# Fitting a minibinder around an arginine on a YigZ protein

An arginine stands on one helix of our target, a YigZ family protein from Ligilactobacillus. With its long, greasy stem and charged tip, it can partner both hydrophobic and polar groups. A 68-residue minibinder lies across this arginine and the neighboring helices.

The target sequence: MNQPYLTIKEDGSVEQTIKKSQFICCIFRIKNEEQAQEILAKQRSLHKKATHICFAYMTGDQDQIQRESDNGEPQGTAGVPILEVLKANKIHDVLAIVIRYFGGIKLGAGGLIRAYSSSCAQAIEAVGIVKRVIQTKVTITIEYPLWGKLQNFLTNEKIALLDTIYTDKIQAVICVDSDKISDCKQKIMDLLAGNCLFETGTDILNYVQLEIP

The starting binder: QSEAELILKLMKKIREIKEKFFDDTSEKSIVFNRMFNRLLNKMFKNEDKEFDEELVEKVLKELLKRIQ

Predicted complex (target, then binder):
Amino acid sequence: MNQPYLTIKEDGSVEQTIKKSQFICCIFRIKNEEQAQEILAKQRSLHKKATHICFAYMTGDQDQIQRESDNGEPQGTAGVPILEVLKANKIHDVLAIVIRYFGGIKLGAGGLIRAYSSSCAQAIEAVGIVKRVIQTKVTITIEYPLWGKLQNFLTNEKIALLDTIYTDKIQAVICVDSDKISDCKQKIMDLLAGNCLFETGTDILNYVQLEIP
Amino acid sequence: QSEAELILKLMKKIREIKEKFFDDTSEKSIVFNRMFNRLLNKMFKNEDKEFDEELVEKVLKELLKRIQ
């Protein structure tokens, strides 16, 4: 999958109490269904006394793998709400597990849907969302007098500078979104009046956090 | 319609709004996600109120207002 998509920044967990029931949402970035099942097995081992261990996950190149489970809650009251929160956030390659320890007070179907969906939403908020993007390493070779110009450009364009190598010339290694390489090269060519050499390297996978107030 | 059906309908409508108005990976899409998740937590923490058609409309209006 080469197109950018959103996913969670990191694994994490949150907890809330609703009508004396404890709801623990553990949320994980996953690579595939096998990893999701491994994490689920571990959580079942860690929470053997939980009343319910409900989940939803989405993975695959086109989100074609979607699974959810109510795990003994009334049908449609836990897994589907979790899955719908993941879908509404349009985050991919994510497993959300909501573990419930029953506290003695029934919530009803609406209350369960609220508890499971809010638990998932709370976990997403706690860990944050990032953009998964394919970027290409580009090495730009320039003479020393041009370095200040290039540095200012990279800073103003918010282009990541991965490394700088100082020899008889300067080699700046940057990451550029793979679909924007041609535009980026042209802007740098114009900036430096063609006094630069480009070497296009391999693609790399990056998780980019967007600055949001 | 039951409260359960209305809540799921609301979440489905939120997904449709996002598909219609946002580029999936844009900064605006992430801001919308934060608004949605925070509103879900705020509105769903009120254990004393059940969802009905009027509350669903209020939630949708609130979200659309915050989009600008």

Every structure and outcome here is a computer prediction, not a measurement. Each mutant is made from the current lead and compared with it. All changes are in the binder.

## The loop after helix 1 and the end of helix 2

Binder Thr25 rests on target Pro4, Tyr5, Leu6 and Lys131, while Phe44, in helix 2, lies against target Arg114, our arginine, and Ser117. How do Thr25 to Leu and Phe44 to Leu together affect affinity?

Result: Predicted affinity decreases. Leu25 keeps the threonine's partners, but Leu44 loses target Ser117. That may be the cost, though this pair cannot separate the two changes.

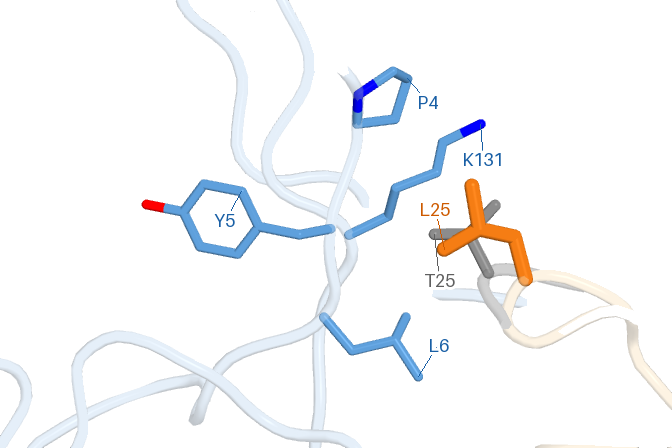
Thr25 to Leu beside target Pro4, Tyr5, Leu6 and Lys131, with the old side chain gray, the new one orange and target residues blue. Throughout, dashed lines are the polar contacts of just the one model drawn; the description keeps to bonds found in a majority of the models.

## Helix 1 and its neighbors

Binder Glu19 leans on target Lys90 and forms a salt bridge with it. Is binding diminished by Glu19 to Asp?

Result: No, predicted binding is enhanced, and this becomes the current lead. Asp19 keeps the salt bridge without the packing. A shorter side chain may give up less freedom in making the same charge pair.

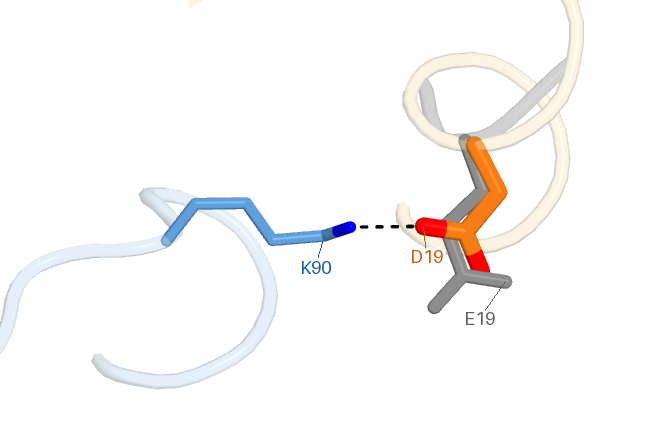
Glu19 to Asp beside target Lys90.

Binder Ile7 contacts target Gly110, Ile113 and Arg114; Lys45, in helix 2, only grazes target Gln16. Do Ile7 to Leu and Lys45 to Gly make a stronger binder?

Result: Yes, it is predicted to be stronger, and both changes carry forward. Leu7 keeps target Ile113 and shifts to Pro81 and Glu84, while Gly45 makes little contact. Leucine's shape may fit better between the target helices, but losing the lysine could also help.

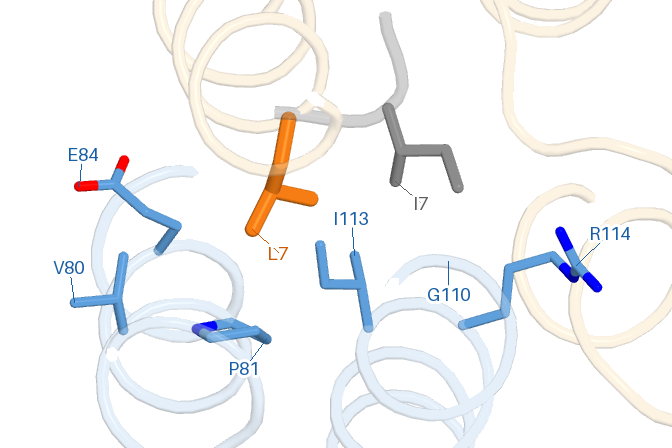
Ile7 to Leu among target Val80, Pro81, Glu84, Gly110, Ile113 and Arg114.

Binder Arg15, Arg38 and Asp48 form salt bridges with target Glu84, Glu125 and Lys19, respectively, and Thr25 sits on the target's N-terminal patch. What do Arg15 to Leu, Thr25 to Gly, Arg38 to His and Asp48 to Gln do to affinity?

Result: Predicted affinity falls sharply. Leu15 finds target Ala88, but all three bridges vanish and Gly25 hardly reaches its patch. The losses probably add up.

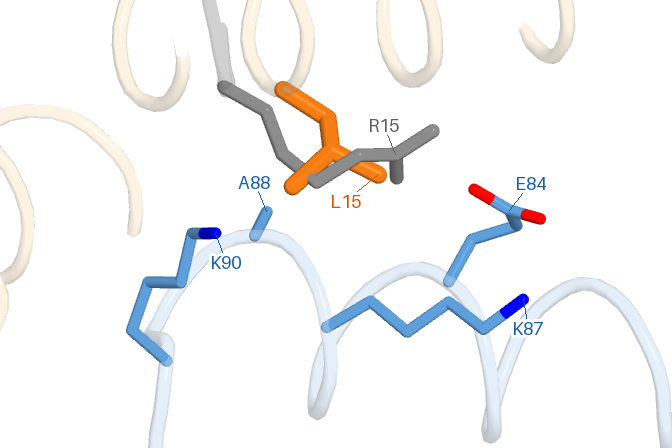
Arg15 to Leu near target Glu84, Lys87, Ala88 and Lys90.

## From the loop along helix 2

Binder Thr25 still touches target Pro4, Tyr5, Leu6 and Lys131. Is binding diminished by Thr25 to Leu alone?

Result: No, predicted binding is about the same, and the current lead stays. Leu25 holds all but target Lys131, so the patch seems to accept either side chain. This casts suspicion on Phe44 to Leu in the first mutant.

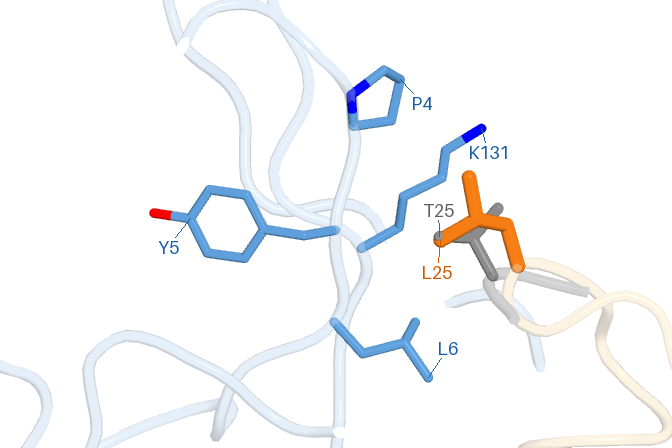
Thr25 to Leu against target Pro4, Tyr5, Leu6 and Lys131.

Binder Asn33 and Asn37 hydrogen-bond to target Asn89, Leu40 covers target Ser117 and Ala121, and Asn41 bonds to the backbone of target Gln122. Do Asn33 to Ser, Asn37 to Val, Leu40 to Gln and Asn41 to Ser make a stronger binder?

Result: No, it is predicted to be much weaker. Ser33 and Val37 still touch the target, but those hydrogen bonds are gone, and Gln40 and Ser41 make only glancing contact. Helix 2 likely needs its mix of amides and hydrophobic packing.

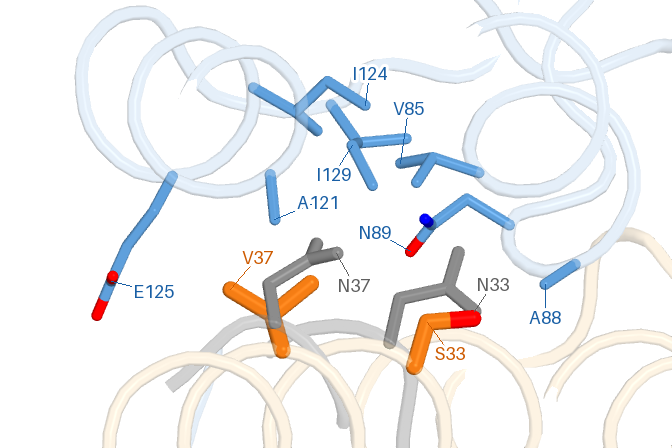
Asn37 to Val and Asn33 to Ser near target Asn89, Ala121, Glu125 and Ile129.

Binder Phe44 lies against target Arg114. How does Phe44 to Leu alone affect affinity?

Result: Predicted affinity decreases greatly. Leu44 scarcely meets the arginine, and binder Leu40 loses target Ser117. A flat aromatic ring probably offers arginine a better surface than a branched aliphatic group does.

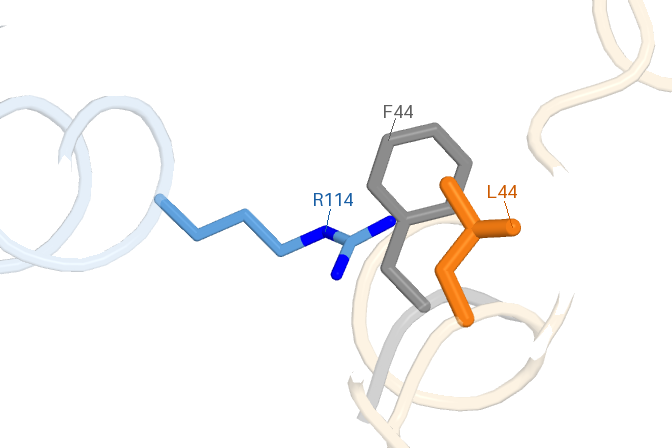
Phe44 to Leu beside target Arg114, with the old binder laid onto the new pose.

## Around the target's lysine and arginine

Binder Asp19 pairs with target Lys90, and Phe44 with target Arg114. Is binding diminished by Asp19 to Ser plus Phe44 to Trp?

Result: Yes, predicted binding is diminished. Ser19 trades the salt bridge for a hydrogen bond, while Trp44 touches both Arg114 and Ser117 on the target. Either the lost charge or the bulkier ring could be responsible.

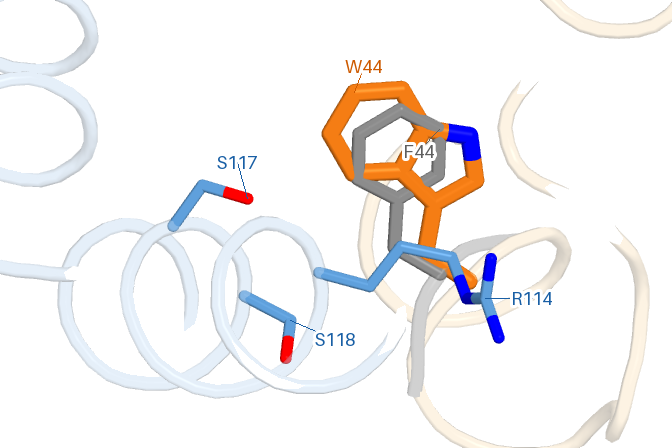
Phe44 to Trp beside target Arg114, Ser117 and Ser118.

Binder Asp24, in the loop, also forms a salt bridge with target Lys90. Does Asp24 to Glu make a stronger binder?

Result: No, it is predicted to be far weaker. The binder can no longer be placed reliably, so contacts cannot explain the drop. With charge preserved, one guess is that the loop needs aspartate's shorter reach.

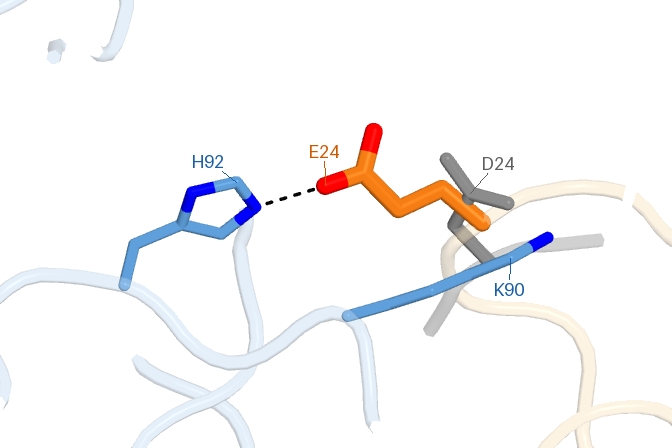
Asp24 to Glu near target Lys90 and His92.

Binder Leu8 touches target Glu84, Arg38 pairs with target Glu125, Phe44 rests on target Arg114, and Glu47 just brushes that arginine. How do Leu8 to Ile, Arg38 to Tyr, Phe44 to His and Glu47 to Lys affect affinity?

Result: Predicted affinity drops steeply. Ile8 moves to target Pro81 and Ile113, and His44 stays on the arginine, but Tyr38 and Lys47 find no lasting partner. The lost salt bridge, the more polar ring and a new positive charge near Arg114 are all plausible causes.

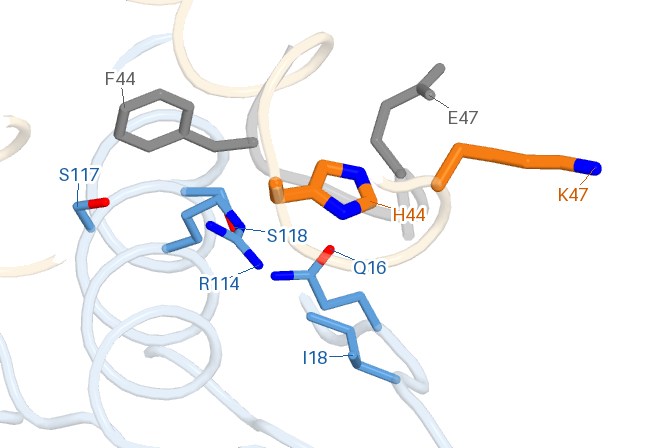
Phe44 to His and Glu47 to Lys near target Gln16, Ile18, Arg114, Ser117 and Ser118.

## Both ends of helix 2

Binder Thr25 sits on the N-terminal patch, Glu27 touches target Leu210, Asn41 bonds to target Gln122, and Asn46 has no steady partner. Is binding diminished by Thr25 to Leu, Glu27 to Asp, Asn41 to Gly and Asn46 to Asp?

Result: No, predicted binding is enhanced, and all four enter the current lead. Leu25 keeps the patch, Asp27 adds target Ile212, and Gly41 bonds to Gln122 through its own backbone. The backbones of binder Asp46 and Phe44 now hydrogen-bond to target Arg114. Since Thr25 to Leu was neutral alone, the gain probably involves the other changes, perhaps through a closer fit around the arginine.

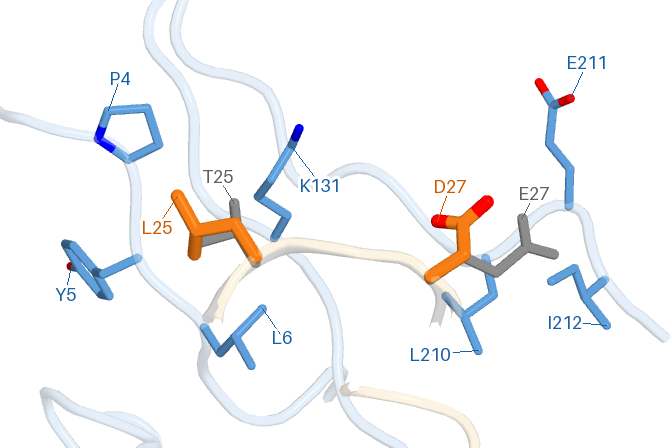
Thr25 to Leu and Glu27 to Asp near target Pro4, Tyr5, Leu6, Lys131, Leu210 and Ile212.

Binder Glu3 touches target Gly110, Asp27 meets target Leu210 and Ile212, Ile30 spans target Leu6, Ile129 and Leu210, and Arg34 skims target Glu125 and the C-terminal tail. Do Glu3 to His, Asp27 to Glu, Ile30 to Val and Arg34 to Lys make a stronger binder?

Result: No, it is predicted to be much weaker. His3 adds target Ile113, Glu27 slides to target Glu211 and Pro213, Val30 loses Ile129, and Lys34 stays peripheral. Thinner hydrophobic packing may contribute, though no change is isolated.

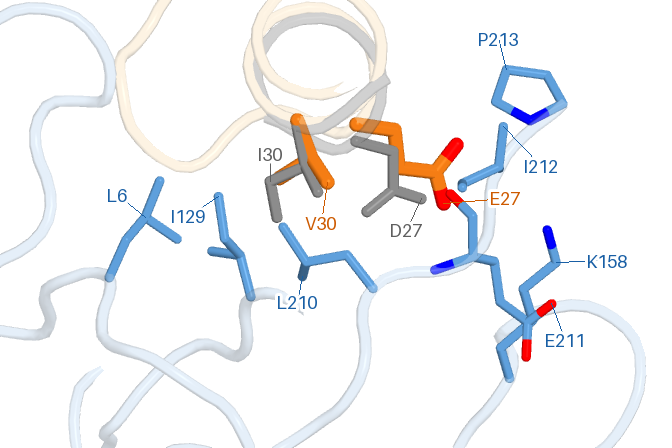
Asp27 to Glu and Ile30 to Val near target Leu6, Ile129, Leu210, Glu211, Ile212 and Pro213.

## Across the helical face

Binder Ala4, early in helix 1, only grazes target Ile113. How does Ala4 to Met affect affinity?

Result: There is no discernible effect on predicted affinity, and the change is not kept. Met4 reaches target Gly76, Val80 and Pro81. Pinning down a flexible side chain may cancel the benefit of that extra contact.

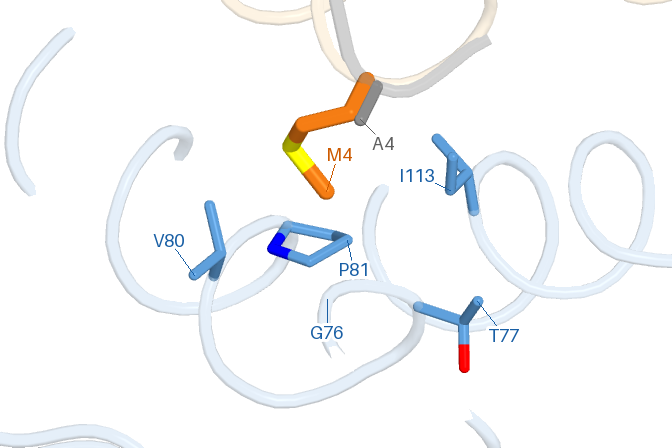
Ala4 to Met near target Gly76, Thr77, Val80, Pro81 and Ile113.

Binder Asp19 pairs with target Lys90, Gly41 bonds to target Gln122, loop residue Phe51 covers target Gly110, Ile113 and Arg114, and Leu55, in helix 3, brushes the arginine. Is binding diminished by Asp19 to Ile, Gly41 to Glu, Phe51 to Asn and Leu55 to Ile?

Result: Yes, predicted binding is greatly diminished. Ile19 cannot form the salt bridge, Glu41 touches Gln122 without the hydrogen bond, and Asn51 loses steady contact. Ile55 settles against the arginine, apparently too little to compensate.

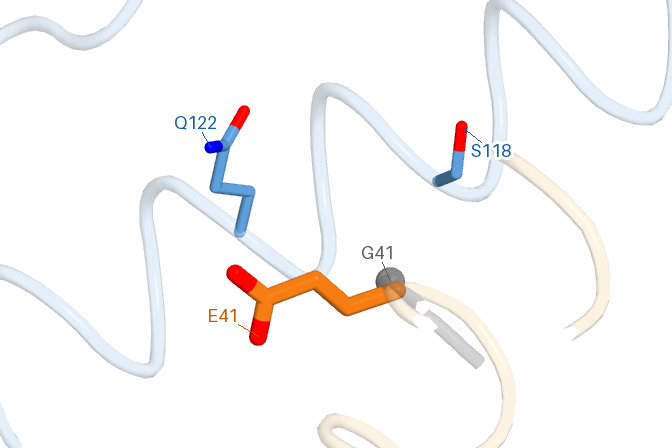
Gly41 to Glu beside target Ser118 and Gln122.

Binder Met11 touches target Glu84, Leu25 covers the N-terminal patch, Val31 skims the target's tail, and Glu47 bonds to the backbone of target Lys19. Do Met11 to Ile, Leu25 to Met, Val31 to Ile and Glu47 to Trp make a stronger binder?

Result: No, it is predicted to be far weaker. Ile11 adds target Val85, Met25 adds a backbone bond to target Lys131, and Ile31 stays marginal. Trp47 trades Lys19 for target Ile18, Gly111, Arg114 and Ala115. Binder Leu7 and Leu8 lose contacts, so the new shapes may unseat helix 1.

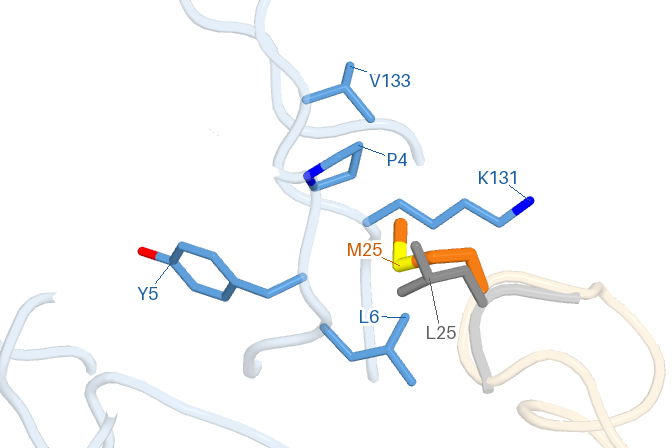
Leu25 to Met among target Pro4, Tyr5, Leu6, Lys131 and Val133.

## The cradle around Arg114

Binder Phe44 now holds target Arg114 with both ring and backbone. How does Phe44 to Leu affect affinity in this setting?

Result: Predicted affinity decreases. Leu44 keeps both kinds of contact, but binder Leu40 again loses target Ser117, and Lys18 loses its bonds to the backbone of target Ala88 and Asn89. The ring may help seat the binder as a whole.

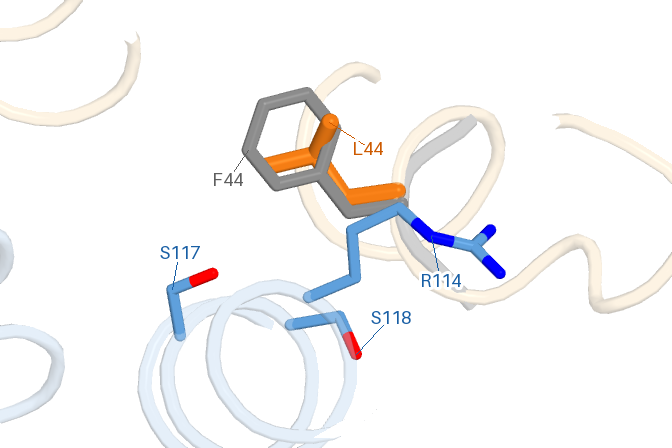
Phe44 to Leu beside target Arg114, Ser117 and Ser118.

Binder Gly41 bonds to target Gln122, the backbones of Asp46 and Lys49 bond to target Arg114, and Phe51 lies against it. Is binding diminished by Gly41 to Asn, Asp46 to Lys, Lys49 to Arg and Phe51 to Leu?

Result: No, predicted binding is essentially undiminished, and the current lead stays. Asn41 touches Gln122 and Arg49 keeps its bond, while Lys46 and Leu51 largely let go. Binder Glu3 gains a salt bridge to Arg114, which might compensate, but the contacts do not fully explain the tie.

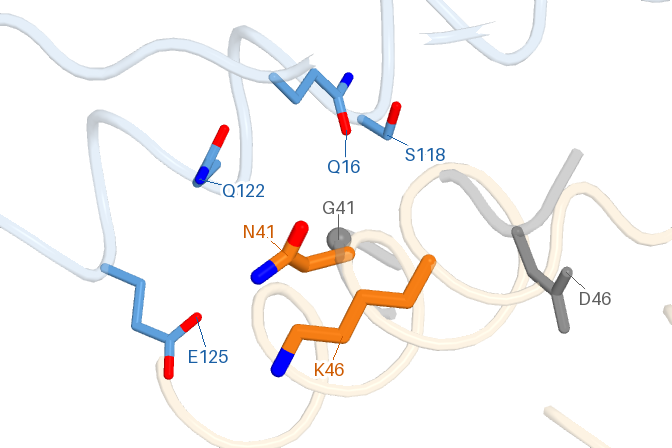
Gly41 to Asn and Asp46 to Lys near target Gln16, Ser118, Gln122 and Glu125.

## The whole interface

The best design carries Ile7 to Leu, Glu19 to Asp, Thr25 to Leu, Glu27 to Asp, Asn41 to Gly, Lys45 to Gly and Asn46 to Asp. Its interface is confidently modelled, and it is predicted to bind far better than the starting binder.

Its sequence: QSEAELLLKLMKKIREIKDKFFDDLSDKSIVFNRMFNRLLGKMFGDEDKEFDEELVEKVLKELLKRIQ

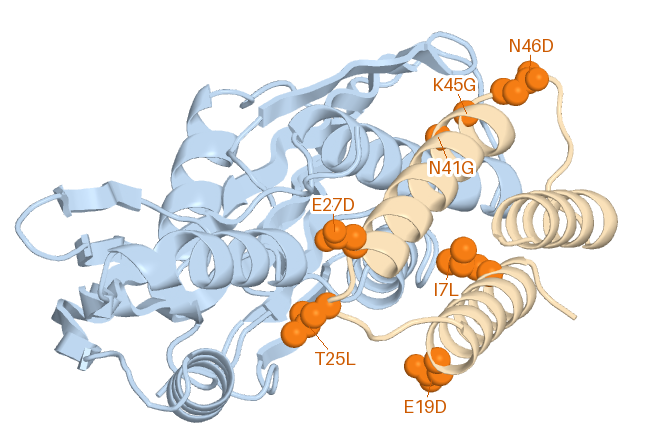
The final complex, with the target pale blue, the binder pale orange and side chains that differ from the start as orange spheres.

The predictions most clearly favor phenylalanine at binder position 44, against target Arg114, and short acids at 19 and 24, facing target Lys90. Single changes support all three choices.

Evidence from combined changes is less direct. It favors Arg15 opposite target Glu84, the amides of Asn33 and Asn37 at target Asn89, and hydrophobic side chains at binder positions 7, 30 and 40. Position 25 accepts threonine or leucine, and positions 41, 46 and 51 tolerate some joint variation.

The predictions argue against leucine at 44, glutamate at 24, and stripping several salt bridges or hydrogen bonds at once. Nor do they reward contact for its own sake: methionine at position 4 touches more of the target with no predicted gain.